Researcher: The target is TsaE, a tRNA threonylcarbamoyladenosine biosynthesis protein from Calditerricola satsumensis: MSTKESNARDEGAAWVVETNGAEETRRLAAALGRVAAPGDVIVLEGDLGAGKTTFVQGLAAGLGIPAPVNSPTFTLIKEYHGGRLPLFHIDVYRLGEGAEDLGFDEVFDAGGVAAIEWGHYAADYLPDEYLEIRLAKGEGDRRAVRVFPRGEAMRRRVEEWRAAWSS

The starting design is an 84-residue minibinder: MPPPPPGFRVRYVFPDPDDPSKKNYLELLMVDRNTIYVRVRLEDEDTTIRYYPIDDDDELEFEVDGVPEDVLEEVLEDIRELRQ

This is the structural model for those sequences.
């Protein structure tokens, strides 16, 4: 009767939010930016066009970073300073499996917020505690945002995030 | 060249073109929309600090030893967006 194990991962999310357009996705991410703490690692998953970079733009706005944010292309990391915490924006898709030894430990220890697009390509380098966010396109401009905290600190962060979003 | 005043910063990390396991850095320091300083640190050198004021016209024209052309173009595109 119940044989579906492959689809249960999305149903195990601690929080599921639907957004209607890029601006609402940015506002949701900005709520996270307002509660983010030093050393937070946020992993963004989803197909091309699912809203990963839009989410990082919102996160930056919530941190008070006074600049537009674009995914790295030929650079490995873009570090934005000037907000409440520094933001380290990483896109590991271009790195592939050869991302070894690119200084992820230094980034995670720098006391800012790391936003990693396609982070499962760097799974061996992720810390024990991180926040995984899966974005999926829905119909039209809708996006499904599924949130998977790894570790107790990240579960508390999600509770803070939900409270900030609801206020 | 005098050091730039305090301001908003973006730091770019990029691989050394001769050894991808080595990291190099380029920092933008924005004073305002028309005044940007660039500082470059190459991992194979103790410290190389170059300041390039970018405030004379809309077309940024500078070369930075040790920064690959594609990395520099990415940075220049970001500068154009920051200035607008």
């Amino acid at each position: 009767m119940s044989t579906k194990e492959s689809n249960a991962r999305d149903e195990g999310a601690a929080w599921v939010v639907e957004t209607n357009g890029a601006e609402e996705t940015r506002r949701l991410a900005a709520a996270l930016g307002r509660v983010a703490a030093p050393g937070d690692v946020i992993v963004l998953e989803g197909d091309l066009g699912a809203g990963k970079t839009t989410f990082v733009q919102g996160l930056a706005a919530g941190l008070g970073i006074p600049a537009p944010v674009n995914s790295p292309t030929f650079t490995l990391i873009k570090e934005y300073h000037g907000g409440r915490l520094p933001l380290f924006h990483i896109d590991v898709y271009r790195l592939g499996e050869g991302a070894e030894d690119l200084g992820f430990d230094e980034v995670f220890d720098a006391g800012g917020v790391a936003a990693i697009e396609w982070g499962h390509y760097a799974a061996d380098y992720l810390p024990d505690e991180y926040l995984e966010i899966r974005l999926a396109k829905g119909e039209g401009d809708r996006r499904a945002v599924r949130v998977f905290p790894r570790g107790e600190a990240m579960r508390r962060r999600v509770e803070e995030w939900r409270a900030a979003w609801s206020s | 060249m005098p050091p730039p005043p305090p301001g908003f910063r973006v730091r770019y990390v990029f691989p050394d073109p001769d050894d991808p396991s080595k990291k190099n850095y380029l920092e933008l320091l924005m004073v305002d929309r028309n005044t940007i300083y660039v500082r470059v640190r190459l991992e194979d050198e103790d410290t190389t600090i170059r300041y390039y004021p970018i405030d004379d016209d809309d077309e940024l024209e500078f070369e930075v030893d040790g920064v690959p052309e594609d990395v520099l173009e990415e940075v220049l595109e970001d500068i154009r967006e920051l200035r607008q």

How does it sit?

Modeller: The structures and binding effects here all come from computation, not measurement. The binder's first strand pairs, backbone to backbone, with the target's strand from Leu76 to Tyr80 and the adjoining His81. A binder helix lies against the target loop from Asn70 to Thr75, and the binder's second strand reaches toward Leu102 and Glu106.

Researcher: The first mutant is K23M. The binder's Lys23 touches the target's Leu102 and forms a salt bridge with Glu106. Is it expected to keep, gain or lose binding?

Modeller: It is predicted to lose binding. Methionine rests on the target's Leu76 instead, which probably cannot repay the lost charge pair.

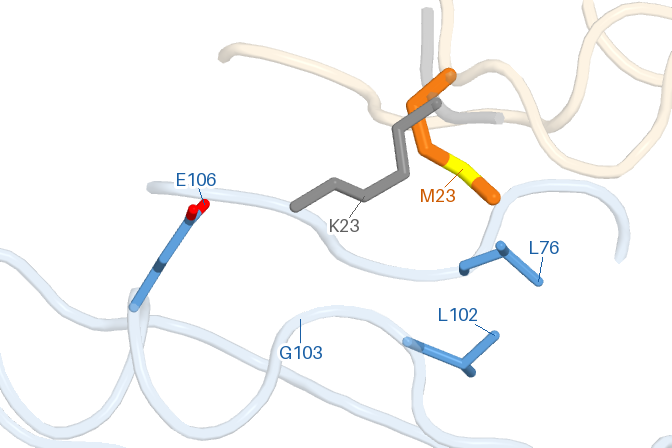
K23M near the target's Leu76, Leu102 and Glu106, with the old side chain gray, the new one orange and target residues blue. In every panel, a dashed line is a polar contact in that particular model; the discussion ignores those that don't recur across predictions.

Researcher: The binder's Tyr12 lies against the target's Thr75 and Lys78, and Val71 against Phe74. True or false: Y12E+V71I weakens binding.

Modeller: True, as modelled. Glu12 keeps the same neighbours and Ile71 adds the target's Thr75, while the binder's Leu82 leaves Ala67. Glutamate may cover this patch less well than a ring, though either mutation could be responsible.

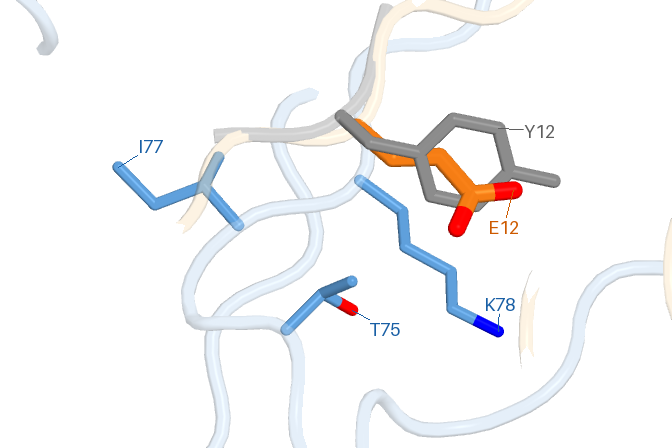
Y12E with the target's Thr75, Ile77 and Lys78.

Researcher: V10I+K23R changes the valine on the target's Tyr80 and the lysine by Leu102 and Glu106. Stronger or weaker?

Modeller: Stronger, by prediction, so it becomes the running best. Ile10 stays on Tyr80, and Arg23 keeps the salt bridge without touching Leu102. Extra hydrophobic bulk or arginine's broader charged group might help, but their effects cannot be separated.

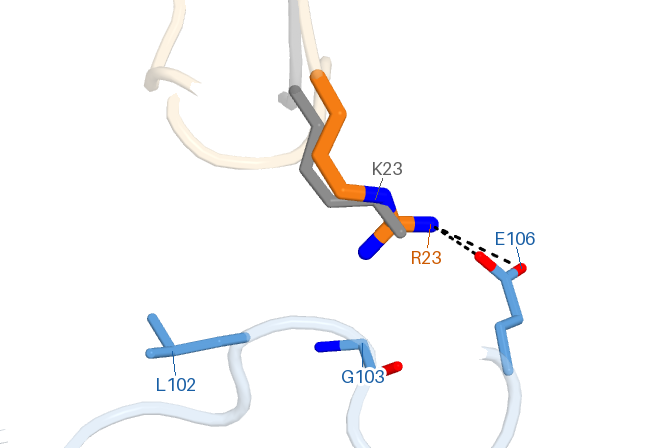
K23R with the target's Leu102, Gly103 and Glu106.

Researcher: The binder's Phe14 only grazes the target's Thr75 and Leu76. Would you expect F14V to help?

Modeller: No, it should hinder engagement. Valine makes no lasting contact, and the binder docks differently. The ring may support the binder's own strand, a role target contacts would not reveal.

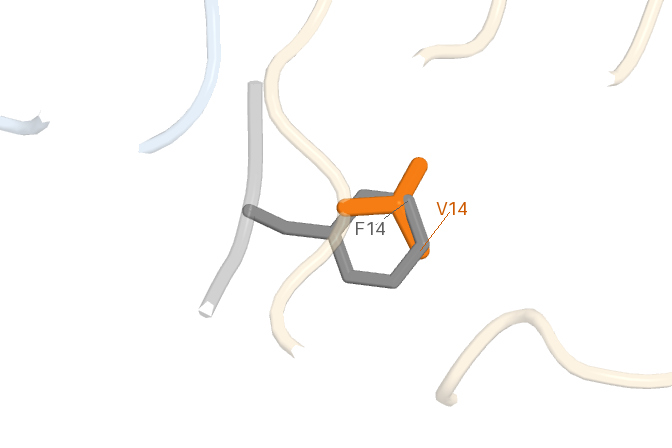
F14V, with the old binder overlaid on the new pose.

Researcher: The binder's Arg11 has both backbone pairing and a salt bridge with the target's Glu79, and Pro15 touches Leu76. Would R11K+P15W outcompete the running best?

Modeller: No, it is predicted to lose. Lys11 keeps the pairing but drops the salt bridge, while Trp15 reaches the target's Leu76, Leu95 and Leu102. Either the added packing fails to cover that loss, or the bulk is itself a burden.

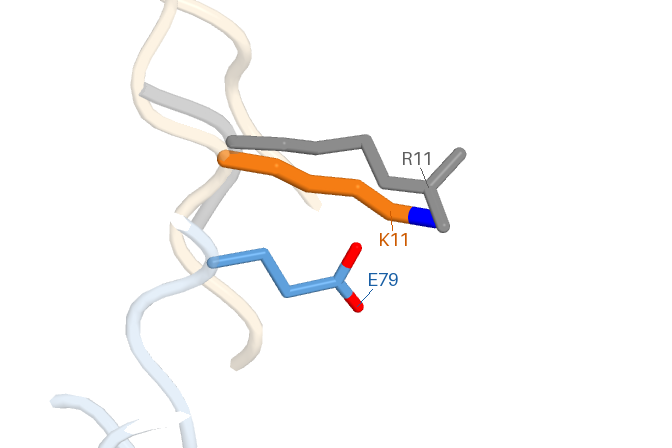
R11K with the target's Glu79.

Researcher: F14Y+E74K alters that grazing phenylalanine and the binder's Glu74, which hydrogen-bonds to the target's Thr73 to Thr75 stretch and forms a salt bridge with Lys78. Does the grip weaken or strengthen?

Modeller: The computed grip weakens greatly. Tyr14 has no lasting contact. Lys74 bonds to the target's Asn70 and the Ser71 backbone instead, and puts a positive charge near Lys78. Losing the carboxylate's network is the likeliest cause, though the tyrosine may contribute.

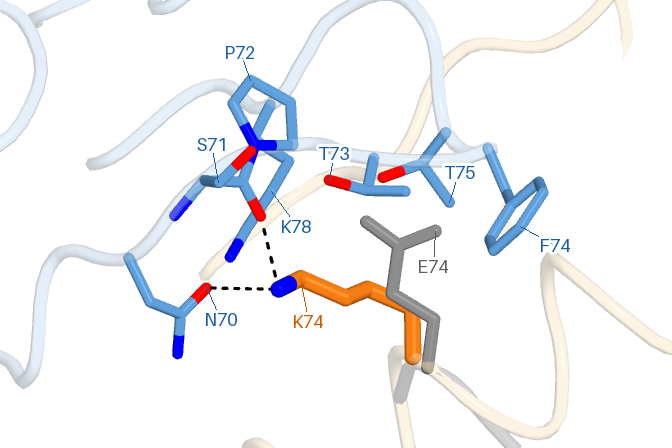
E74K with the target's Asn70 to Thr75 loop and Lys78.

Researcher: R11A+E81L replaces the arginine paired with the target's Glu79 and the glutamate hydrogen-bonded to Asn70. Is binding kept, gained or lost?

Modeller: Much of it is predicted to be lost. The pose changes, with Ala11 pairing with the target's Leu76 and Ile77, and Leu81 finding no stable partner. The polar links may help hold the strands in register.

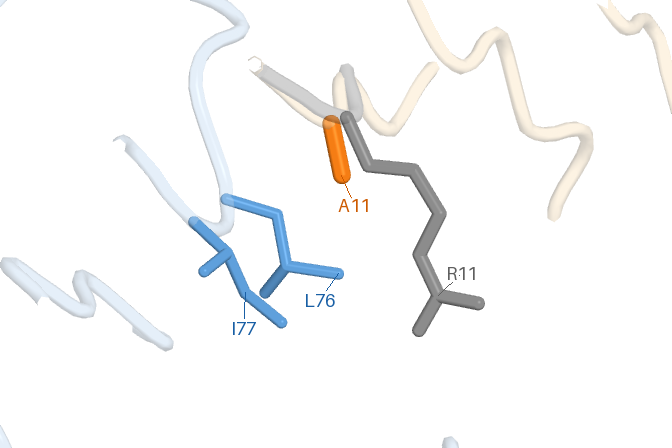
R11A with the target's Leu76 and Ile77, the old binder overlaid on the new pose.

Researcher: The binder's Tyr12 covers the target's Thr75 and Lys78, and Arg23 pairs with Glu106. True or false: Y12G+R23K makes a weaker binder.

Modeller: True, far weaker in the prediction, with no reliable placement at all. Lysine served in the starting design, so suspicion falls on glycine, which removes the ring and tends to destabilize strands.

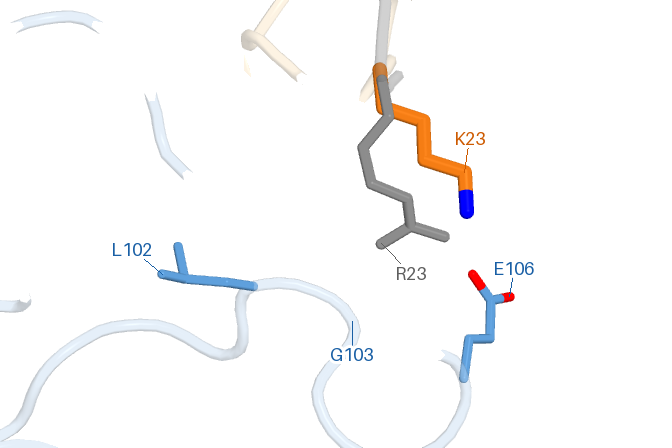
R23K with the target's Leu102 and Glu106, the mutant overlaid on the earlier pose.

Researcher: P15A replaces the proline resting on the target's Leu76. Stronger or weaker?

Modeller: Predicted stronger, and it is the new running best. Alanine only brushes Leu76, but the binder's Pro5 now meets Pro66, and Arg23 meets Leu102. Removing proline's backbone constraint may let the strand settle better.

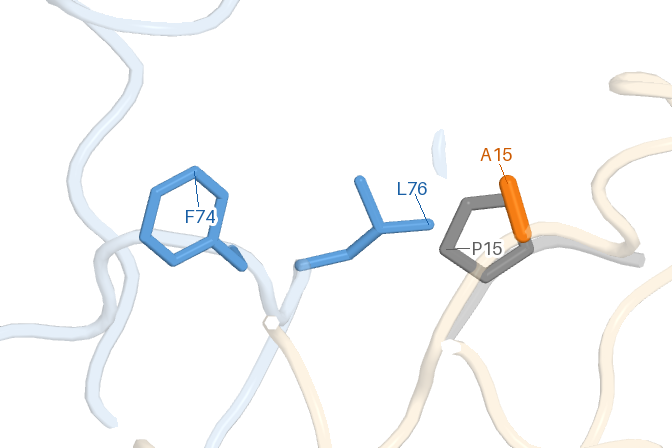
P15A with the target's Phe74 and Leu76.

Researcher: Would you expect Y12H+E81M to help? It replaces the tyrosine on the target's Thr75 and Lys78 and the glutamate bonded to Asn70.

Modeller: No, it should hinder binding. His12 adds a hydrogen bond to Thr75, but Met81 trades the Asn70 bond for contact with Pro68, and the binder's Glu74 stops packing against Thr75 and Lys78. That loosening along the helix may outweigh the new bond.

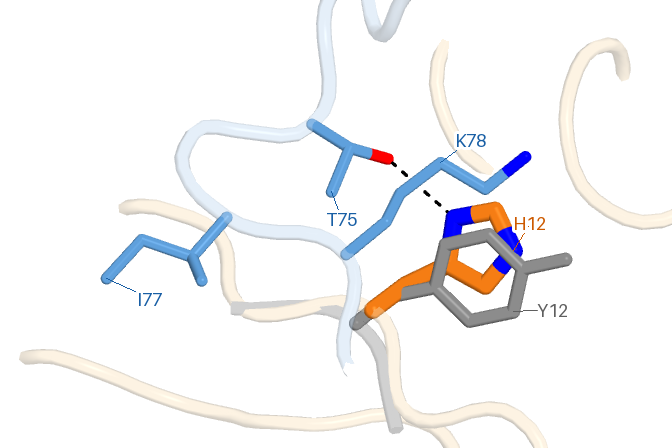
Y12H with the target's Thr75, Ile77 and Lys78.

Researcher: The binder's Phe8 sits against the target's Pro66, Ala67 and His81, while Phe14 skims Thr75 and Leu76. Would F8P+F14A outcompete the running best?

Modeller: No, it is expected to lose badly. The binder shifts pose, Pro8 scarcely reaches the target's Glu79, and Ala14 holds no contact. Both ends of the strand lose a ring, plausibly unsettling it.

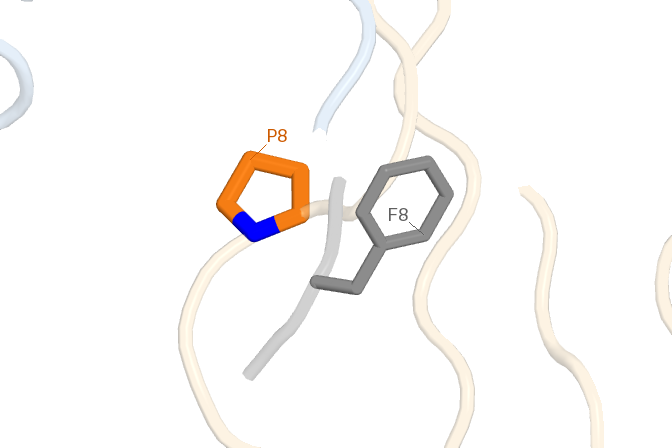
F8P, with the old binder overlaid on the new pose.

Researcher: The binder's Pro4 lightly touches the target's Pro66 and Ala67. Does P4F weaken or strengthen the grip?

Modeller: Neither; the predicted grip is essentially unchanged, and the running best stands. Phenylalanine merely brushes Pro66, suggesting this loop position is peripheral.

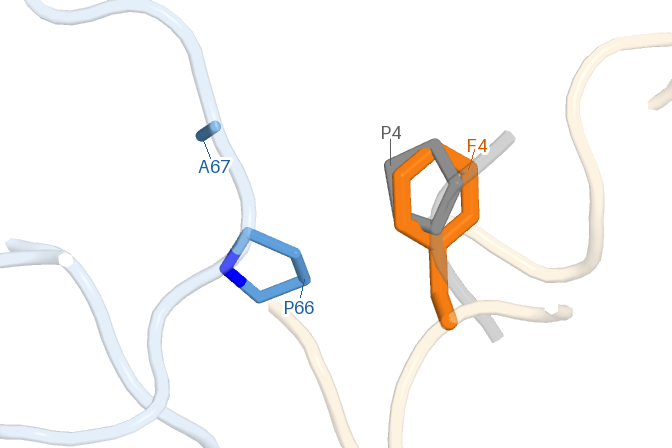
P4F with the target's Pro66 and Ala67.

Researcher: A15V+E81D enlarges the alanine near the target's Leu76 and shortens the glutamate bonded to Asn70. Should it keep, gain or lose binding?

Modeller: It is likely to lose binding, by prediction. Val15 packs against Leu76 and Asp81 retains the bond, while the binder's Phe8 leaves His81. These contacts offer no clear explanation.

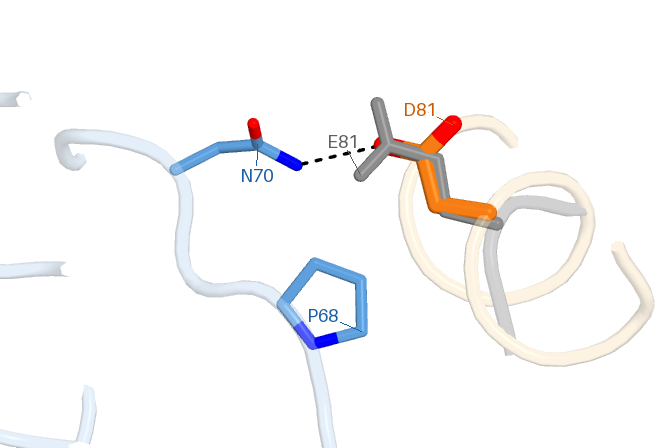
E81D with the target's Pro68 and Asn70.

Researcher: True or false: F8Q, replacing the ring against the target's Pro66, Ala67 and His81, weakens binding.

Modeller: True, in the model. Glutamine keeps only Pro66, which the binder's Pro5 leaves. A flexible polar side chain probably covers this surface less well.

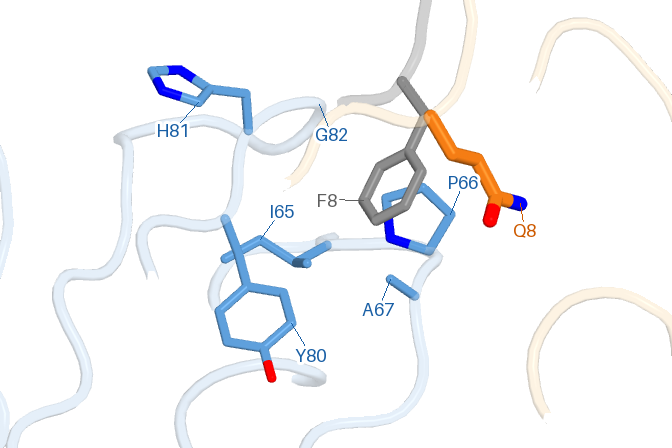
F8Q with the target's Pro66, Ala67, Tyr80 and His81.

Researcher: F8L puts leucine in place of that same ring. Stronger or weaker?

Modeller: Weaker, as computed. Leucine touches the target's Pro66 and Ala67 but misses His81. Hydrophobicity alone seems insufficient, so the ring's size or flatness may matter.

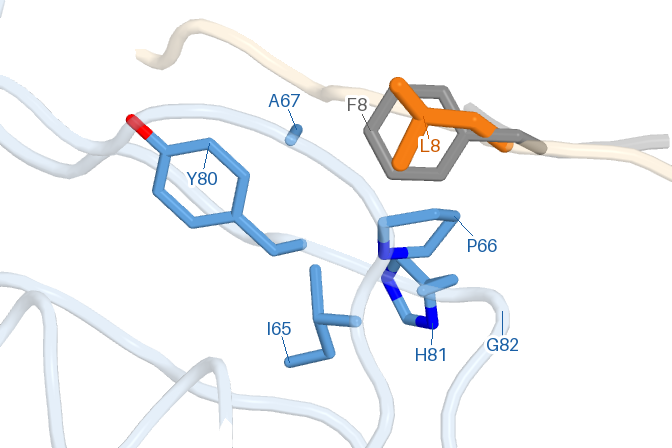
F8L with the target's Pro66, Ala67, Tyr80 and His81.

Researcher: The binder's Arg9 lies on the target's His81 and pairs with its backbone, and Asp70 touches Phe74. Would you expect R9V+D70E to help?

Modeller: Yes, it should help, and it becomes the running best. Val9 keeps just the backbone pairing, and Glu70 stays on Phe74. The binder's Phe8 moves from Pro66 and Ala67 toward Glu79, while Ile10 gains Ala67. Valine's preference for strands or glutamate's for helices could explain the gain.

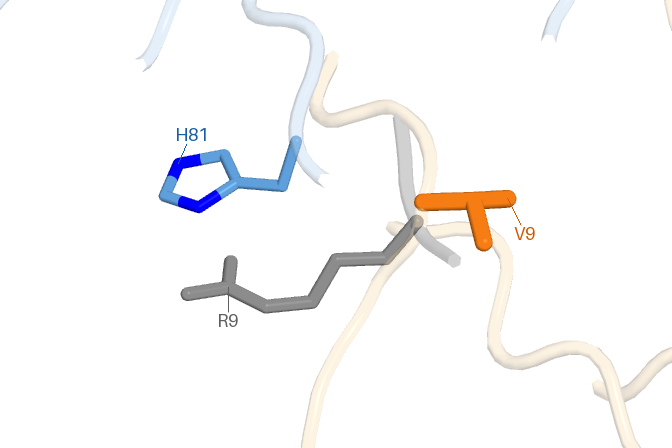
R9V with the target's His81.

Researcher: The binder's Arg50, in its fourth strand, has no lasting target contact. Would R50A outcompete the running best?

Modeller: Plausibly not; they are predicted to be evenly matched, so Arg50 stays. Alanine makes no contact either, consistent with a position outside the interface.

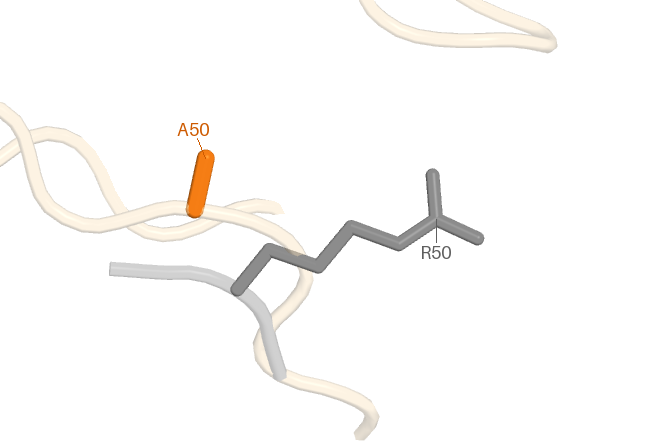
R50A, with no target residue close enough to show.

Researcher: Which design is best overall?

Modeller: The one carrying R9V+V10I+P15A+K23R+D70E. It is predicted to bind far better than the start, with a confidently modelled interface: MPPPPPGFVIRYVFADPDDPSKRNYLELLMVDRNTIYVRVRLEDEDTTIRYYPIDDDDELEFEVDGVPEEVLEEVLEDIRELRQ

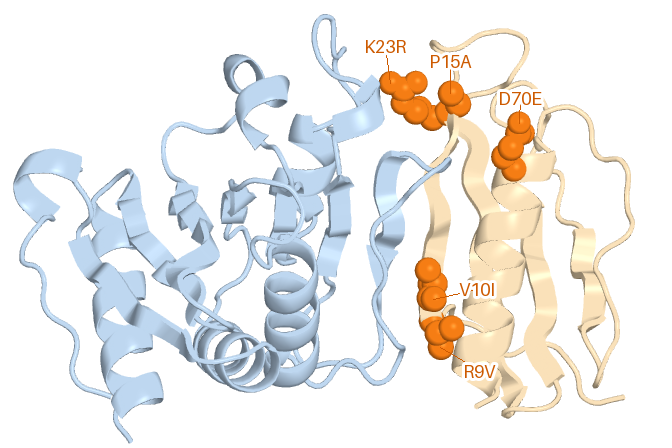
The final complex, with the target pale blue, the binder pale orange and side chains changed from the start as orange spheres.

Researcher: What does this target want from a binder?

Modeller: The predictions favor a well-formed strand, with binder positions 9, 11 and 13 pairing along the target's Leu76 to His81. On it, they favor arginine at 11 facing Glu79, a hydrophobic residue at 10 on Tyr80, and aromatic rings at 8, 12 and 14. Alanine does best among the residues tried at 15. Position 23 seems to prefer a long, positive side chain, though in the final model Arg23 lies on the target's Leu76 and bonds to the Asp101 backbone rather than pairing with Glu106.

On the helix, they favor glutamate at 74, bonded to the target's Thr73 to Thr75 stretch and Lys78. The binder's Asp78 and Glu81 add polar links to Asn70, while Glu70 and Val71 cover Phe74.

The predictions argue against reversing the charge at 74, putting glycine or proline in the pairing strand, shrinking its rings, or trading polar links for hydrophobic contact. Several of these lessons rest on paired mutations, so individual contributions remain uncertain.